# Designing a nanobody against a GSKIP domain-containing protein

The target is a GSKIP domain-containing protein from Brachycera.

Target sequence: MENNVNIHPQDEEIIDWRDEAIAIINDVKPHVSEVFISEKLESNNFHIFLNLRTLENRKCCVKVSGSGFQIAGEEYDTTDALTENPEDVFETPYALLTTISEGYVQSFASKLAERMNALA

Starting nanobody, numbered sequentially along the chain: QVQLQESGGGLVQAGGSLRLSCAASGTIFSINLVGWYRQAPGKERELVASILGESATLYADSVKGRFTISRDNAKNTVYLQMNSLKPEDTAVYYCAVLDLSARRIADFQDYWGQGTQVTVSS

A model of the two together, with the target as the first chain:
Amino acid sequence: MENNVNIHPQDEEIIDWRDEAIAIINDVKPHVSEVFISEKLESNNFHIFLNLRTLENRKCCVKVSGSGFQIAGEEYDTTDALTENPEDVFETPYALLTTISEGYVQSFASKLAERMNALA
Amino acid sequence: QVQLQESGGGLVQAGGSLRLSCAASGTIFSINLVGWYRQAPGKERELVASILGESATLYADSVKGRFTISRDNAKNTVYLQMNSLKPEDTAVYYCAVLDLSARRIADFQDYWGQGTQVTVSS
Repeated sequence: MENNVNIHPQDEEIIDWRDEAIAIINDVKPHVSEVFISEKLESNNFHIFLNLRTLENRKCCVKVSGSGFQIAGEEYDTTDALTENPEDVFETPYALLTTISEGYVQSFASKLAERMNALA
Repeated sequence: QVQLQESGGGLVQAGGSLRLSCAASGTIFSINLVGWYRQAPGKERELVASILGESATLYADSVKGRFTISRDNAKNTVYLQMNSLKPEDTAVYYCAVLDLSARRIADFQDYWGQGTQVTVSS
């Protein structure tokens, strides 16, 4: 029986990407038409894929990993737009959505302005 | 460490104009939600204007058409142009930023300036 080591040399923190994806989905769901985990694309210890439809009715597939958030495809469950260019990776889902959906930006900004007013 | 510095407040006659500035260090305004809030004596703090990205602006109804929020990304500075000022605009004006760099909304951090006084007299 093999024991788990406390820290893997390549990975100082093991992330359950399904749990992370669910949390991200809950944060952005009010500001998009649809978002859910891709069940057709493989997830592993390093990444997971989300399918997303913007308020403008645009579809995409997003790769989520420790590096960030990247458009993987221009349709659900696709990776044909995925690149190795680090400039195509966003640090947050909010940065990615801000670049592809004006409706998202308006909805999100309105919600956040309400939060800021309440933080007094 | 995030620091916000407001400037441009002062005493002005009704009908006049002021331009408030908010310069930031330790955060990048172009990728965060930035806003101006004000608090008059004995009143609750209220949103005046906010900006996210290039196009998402919000204004309080009481300032629409008179106030304009804008951003200069090269200077990491946000402005509030206040025209047609009225005595009821008298307040301390605060610059605030909500840092959106966390991956979870629950982990967003808010930062506030110390405020700048605007006094509008007749």

All structures and binding outcomes here are computed predictions, not laboratory measurements.

## Variant 1: I28T, L33A, E54L

The binder's L33, in CDR1, rests on target L112, while I28 (CDR1) and E54 (CDR2) make no lasting target contact. How should these three mutations compare with the starting design?

Prediction: Binding likely improves, and this becomes the working design. A33 lies against target M116, L54 grazes target T98, and T28 stays clear. The binder's framework Y37 gains a hydrogen bond to the target M116 backbone and packing against L119 and A120, while CDR2 loses its hold on target V105. The smaller alanine may let the target helix settle differently, but no mutation can be credited alone.

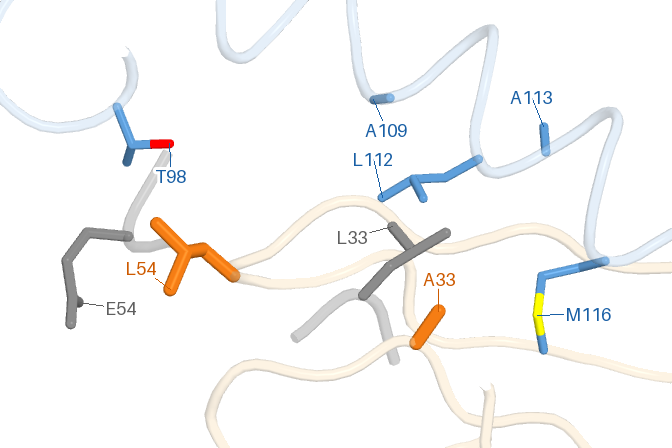
L33A and E54L with target T98, L112 and M116, showing old side chains in gray, new ones in orange and target residues in blue. Here and below, any dashes link polar atoms that lie close in one sampled model; the text counts only contacts that most of the models share.

## Variant 2: A33L, L54Y, L100Q

The binder's A33 contacts target M116, L54 grazes target T98, and L100, in CDR3, rests on target L112. What happens to affinity when all three change?

Prediction: Affinity is expected to fall sharply. No reliable bound arrangement emerges, so the new contacts are unknown. Added bulk or a polar group on a greasy surface could be responsible.

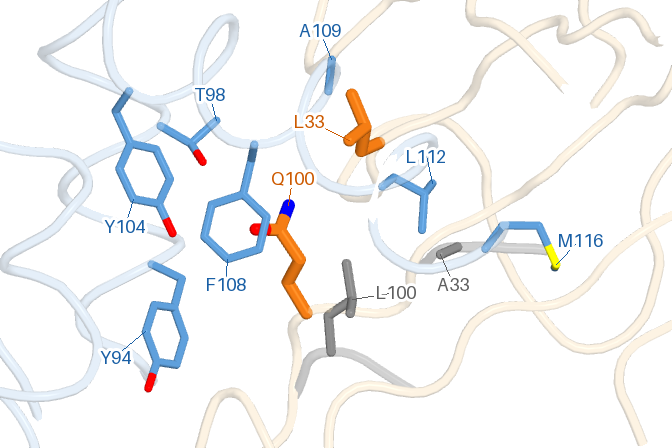
L100Q and A33L with target Y94, F108, L112 and M116.

## Variant 3: G53S, S101D, A102Q

These binder loop residues only brush the target: G53 at L112, S101 at T92, and A102 at T92 and Y94. Are the mutations worth making?

Prediction: Probably not; a large loss of binding is predicted. None of the new residues keeps a stable contact, and the binder's R103 loses its hydrogen bonds to the target backbone at S65 and G66. Larger side chains may displace the loops, though their individual effects cannot be separated.

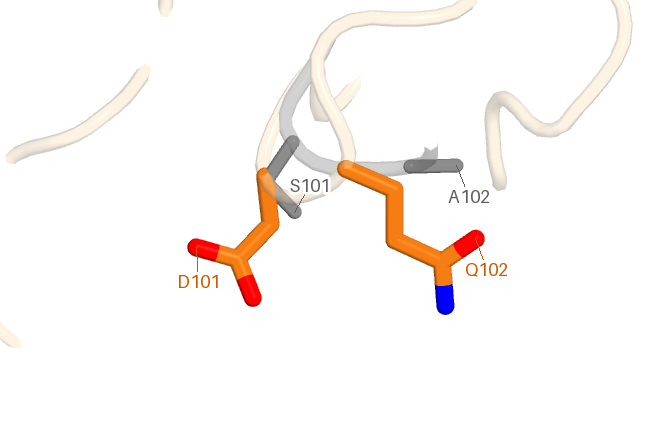
A102Q and S101D, with the old binder overlaid on the new pose and no target residue near enough to draw.

## Variant 4: L52Y

In CDR2, the binder's L52 lies against target L112 and A113. What is the expected outcome with tyrosine?

Prediction: Binding is likely comparable, so leucine stays. Y52 covers target F108, A109 and L112 but leaves A113, apparently trading one hydrophobic fit for another.

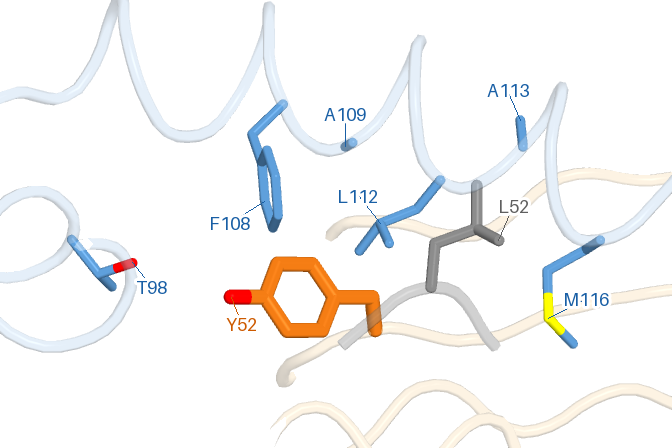
L52Y with target F108, A109, L112 and A113.

## Variant 5: L58M

The binder's L58, also in CDR2, rests on target A113. What does methionine do to affinity?

Prediction: Affinity should hold steady, and the working design stands. M58 makes the same contact, suggesting that either long nonpolar side chain can cover the alanine.

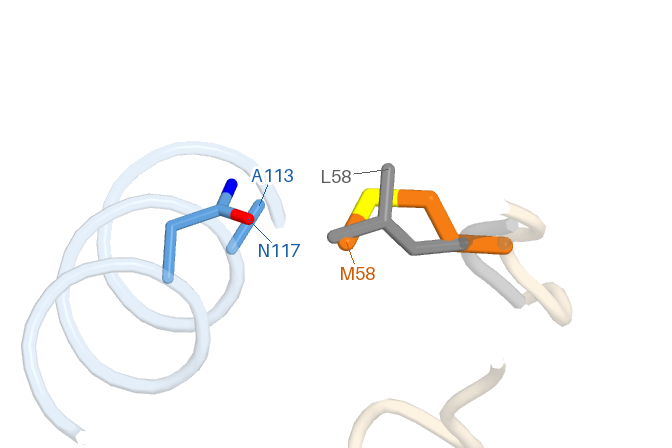
L58M with target A113 and N117.

## Variant 6: G35N

The binder's G35, at the end of CDR1, has only glancing contact with target M116. Is asparagine worthwhile?

Prediction: Probably not; modelled binding is much weaker. N35 merely brushes target A113 and M116. Despite some new CDR3 contacts, the binder's A33 loses target M116, and its Y37 and R45 lose target L119. Glycine probably leaves room that the target helix needs.

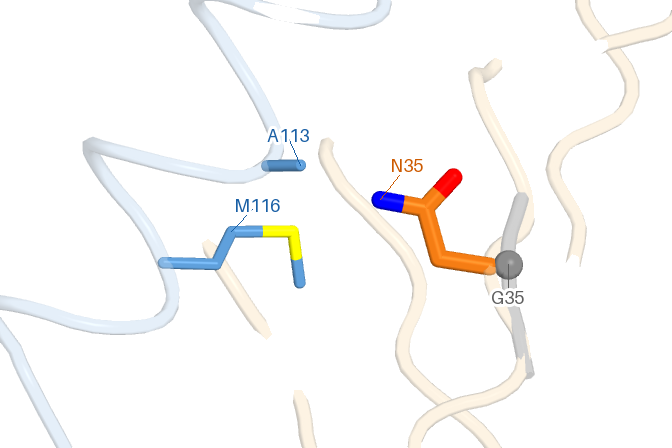
G35N with target A113 and M116, the old binder overlaid on the new pose.

## Variant 7: G35I

The same binder glycine beside target M116 now becomes nonpolar isoleucine. How should this compare with the working design?

Prediction: Binding is likely much impaired. I35 hardly meets target M116, and the binder's A33, Y37 and R45 lose the same contacts as with asparagine. Since polar and nonpolar replacements behave alike, size is the probable problem.

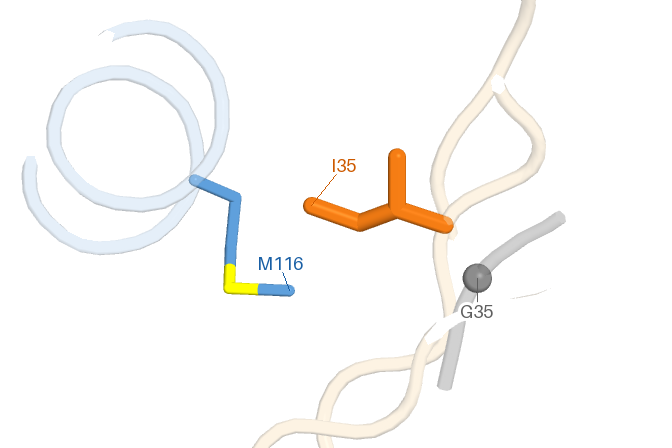
G35I with target M116.

## Variant 8: L52D, L58V, D110H

The binder's L52 covers target L112 and A113, L58 also meets A113, and D110, in CDR3, rests on target L119. What happens to affinity with these mutations?

Prediction: Affinity is expected to fall. H110 keeps target L119, but D52 only skims target A109 and L112, and V58 scarcely reaches A113. Thinner hydrophobic cover and a charge beside nonpolar residues are plausible causes, though neither is isolated.

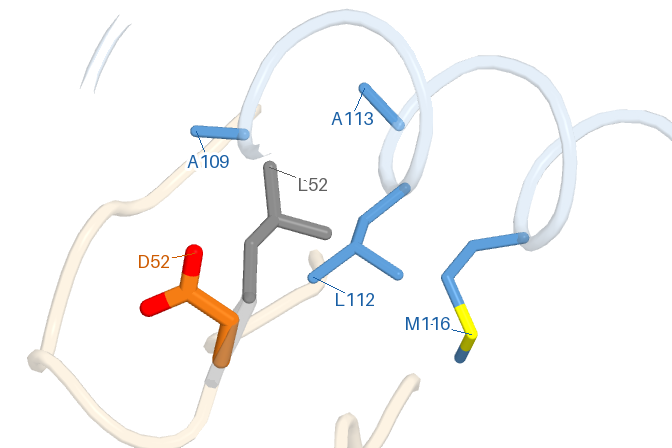
L52D with target A109, L112 and A113.

## Variant 9: L58N

The binder's L58, lying against target A113, becomes asparagine. Is that worth doing?

Prediction: Probably not; binding is predicted to fall. N58 makes only faint contact with target A113. Together with the methionine result, this suggests a preference for a nonpolar side chain with enough reach.

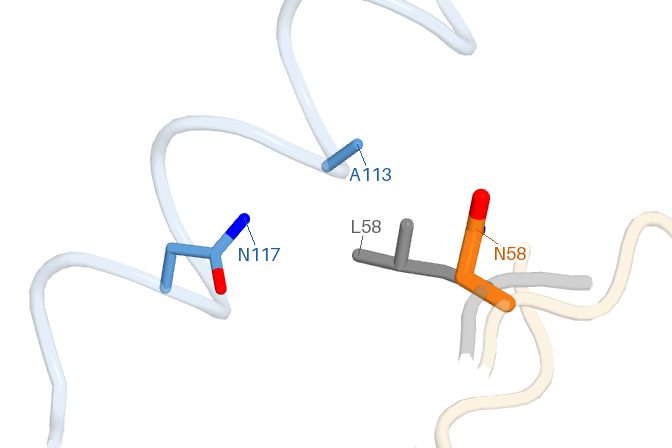
L58N with target A113 and N117.

## Variant 10: R103W

In CDR3, the binder's R103 hydrogen-bonds to the target backbone at S65 and G66 and leans on target F69. Its own backbone bonds to target Y94. What outcome is expected with tryptophan?

Prediction: Binding likely improves, and W103 joins the working design. It gives up the bonds to target S65 and G66 but nestles among target W17, I24, V64, F69 and T92. It also hydrogen-bonds to the target E91 backbone and keeps the Y94 bond. The indole seems to suit a largely hydrophobic pocket, filling it while still offering a hydrogen-bond donor.

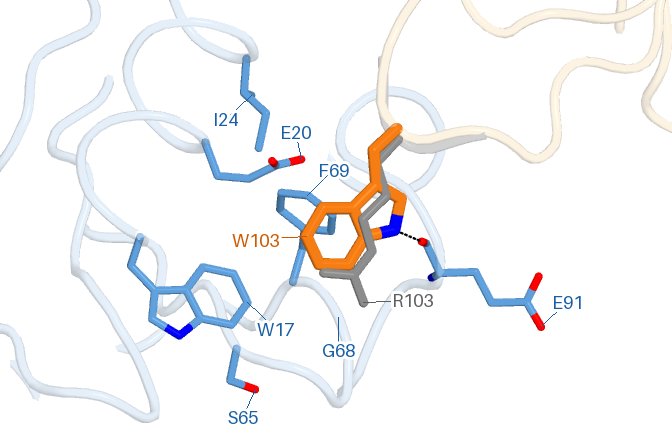
R103W with target W17, I24, S65, F69 and E91.

## Variant 11: Q109E

The binder's Q109, in CDR3, has no persistent target contact. How does affinity respond to glutamate?

Prediction: Affinity should hold steady, so glutamine stays. E109 is also clear of the target, which probably leaves its charge with little to act on.

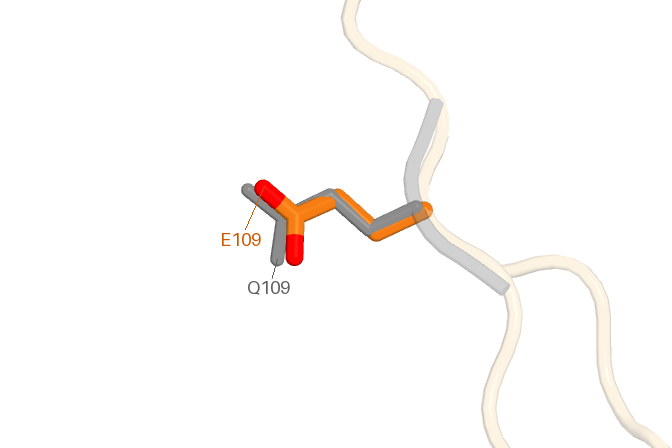
Q109E, with no target residue near enough to draw.

## Variant 12: F108Y

The binder's F108, in CDR3, sits against target Y94 and the target's own F108. Is adding a hydroxyl worth it?

Prediction: Probably, yes. A gain in binding is predicted, and Y108 joins the working design. It keeps target F108 but leaves Y94, whose partners change. The binder's L54 backbone now hydrogen-bonds to target Y94 and L100 packs against it, while W103 and I105 lose their bonds to it. This rearrangement may help, but the contacts do not clearly explain the gain.

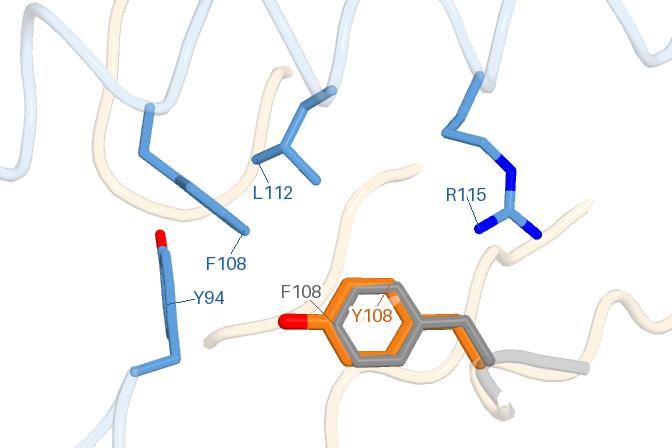
Binder F108Y with target Y94, F108, L112 and R115.

## Variant 13: A96W

At the base of CDR3, the binder's A96 lightly touches target M116. How should tryptophan compare?

Prediction: Binding is likely much impaired. W96 does press against target M116, but the binder's A33 loses that residue, Y37 loses target A120, and L47 loses target N117. The large ring probably pushes the helix off the framework.

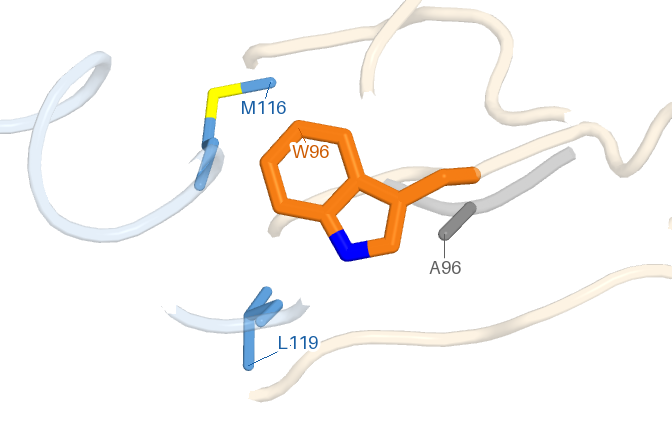
A96W with target M116 and L119.

## Variant 14: L58N, L100Y, S101T

In the working design, L58 now only grazes target A113, L100 rests on target Y94 and L112, and S101 brushes target T92. What happens to affinity when all three are mutated?

Prediction: Affinity is expected to drop steeply. N58 and T101 make no lasting contact, and Y100 exchanges target Y94 for target F108. The binder's L54 loses target Y94 and T98. L58N is unfavorable alone in variant 9, but its share here is uncertain.

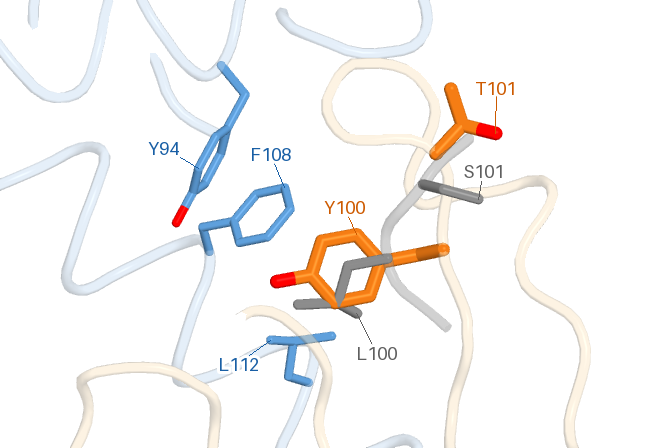
L100Y and S101T with target Y94, F108 and L112, the old binder overlaid on the new pose.

## Variant 15: L98D

The binder's L98, in CDR3, lies against target R115 and M116. Is aspartate worthwhile?

Prediction: Probably not; predicted binding falls heavily, and no dependable complex is modelled. Although the target arginine might offer a salt bridge, losing leucine's nonpolar surface and placing a charge beside methionine likely cost far more.

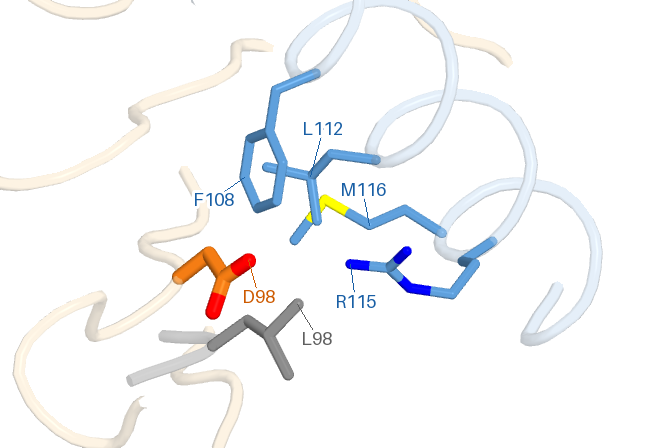
L98D with target L112, R115 and M116.

## Variant 16: L100I

The binder's L100 contacts target Y94 and L112. What outcome is expected with its isomer, isoleucine?

Prediction: Binding is likely comparable, so leucine stays. I100 keeps target Y94 but lets go of L112, and the binder's W103 loses target T92. Similar size and chemistry seem sufficient.

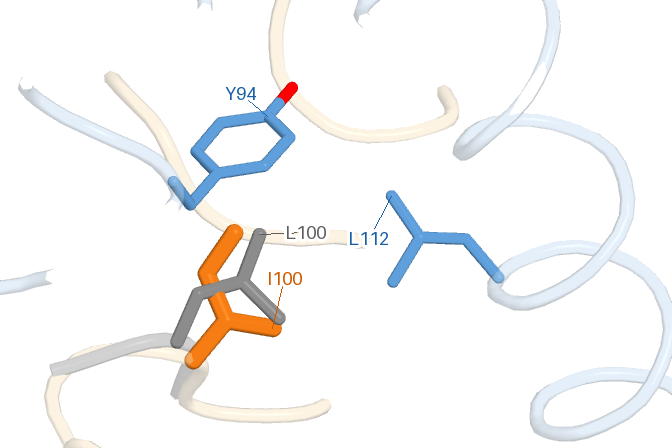
L100I with target Y94 and L112.

## Variant 17: L100Y

The binder's L100, against target Y94 and L112, becomes tyrosine with no other mutation. What happens to affinity?

Prediction: Affinity is expected to fall sharply. Y100 meets target F108 and L112 instead. The binder's L54 loses its bond to target Y94, and W103 slips from target W17 and V64 toward P93. The ring appears too bulky here, and this mutation could by itself account for the outcome of variant 14.

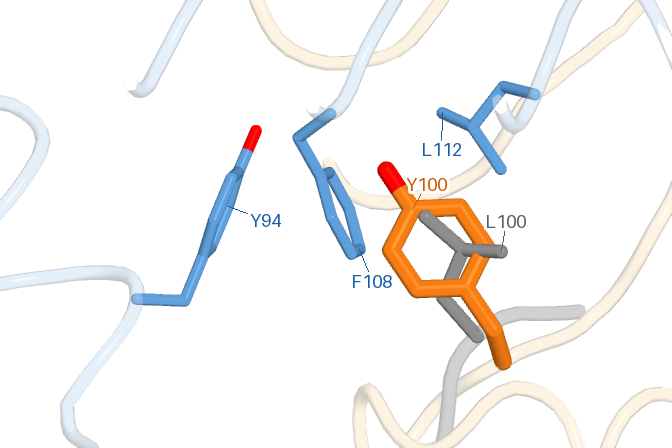
L100Y with target Y94, F108 and L112, the old binder overlaid on the new pose.

## The final design

The best design is variant 12, carrying I28T, L33A, E54L, R103W and F108Y. It is predicted to bind far better than the start, with a confidently modelled interface.

Final sequence: QVQLQESGGGLVQAGGSLRLSCAASGTTFSINAVGWYRQAPGKERELVASILGLSATLYADSVKGRFTISRDNAKNTVYLQMNSLKPEDTAVYYCAVLDLSAWRIADYQDYWGQGTQVTVSS

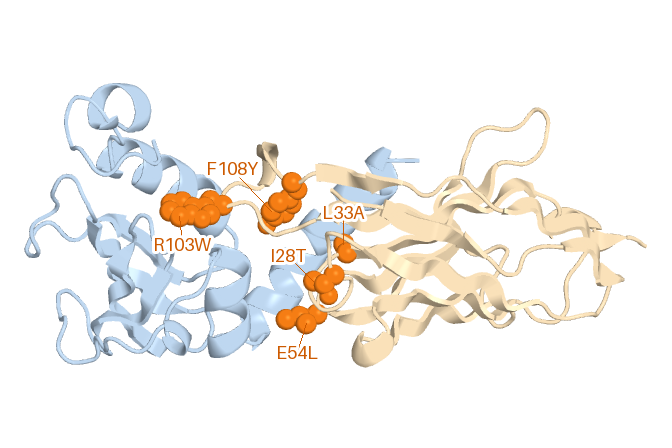
The final complex, with the target in pale blue, the binder in pale orange and side chains that differ from the start as orange spheres.

## What this target wants

The predictions favor a close, mostly hydrophobic fit along the target helix from F108 to L119. On the binder, that means leucine at 98, leucine or isoleucine at 100, leucine or tyrosine at 52, and leucine or methionine at 58. Framework Y37, R45, L47 and W112 hold the helix's far end, though none is varied here. Near target M116, the predictions favor small binder residues: G35, A96 and, less certainly, A33.

At the target pocket lined by W17, I24, V64 and F69, they favor tryptophan over arginine at binder position 103. Beside it, the binder's R104 forms a salt bridge with target D27, and the I105 backbone bonds to target D27 and R115. Tyrosine is preferred at binder position 108, with the L54 backbone then bonding to target Y94.

The predictions argue against added bulk at binder positions 35 and 96, tyrosine at 100, aspartate at 98 and asparagine at 58. Above all, they disfavor gaining a local contact at the cost of the helix's fit against the rest of the binder.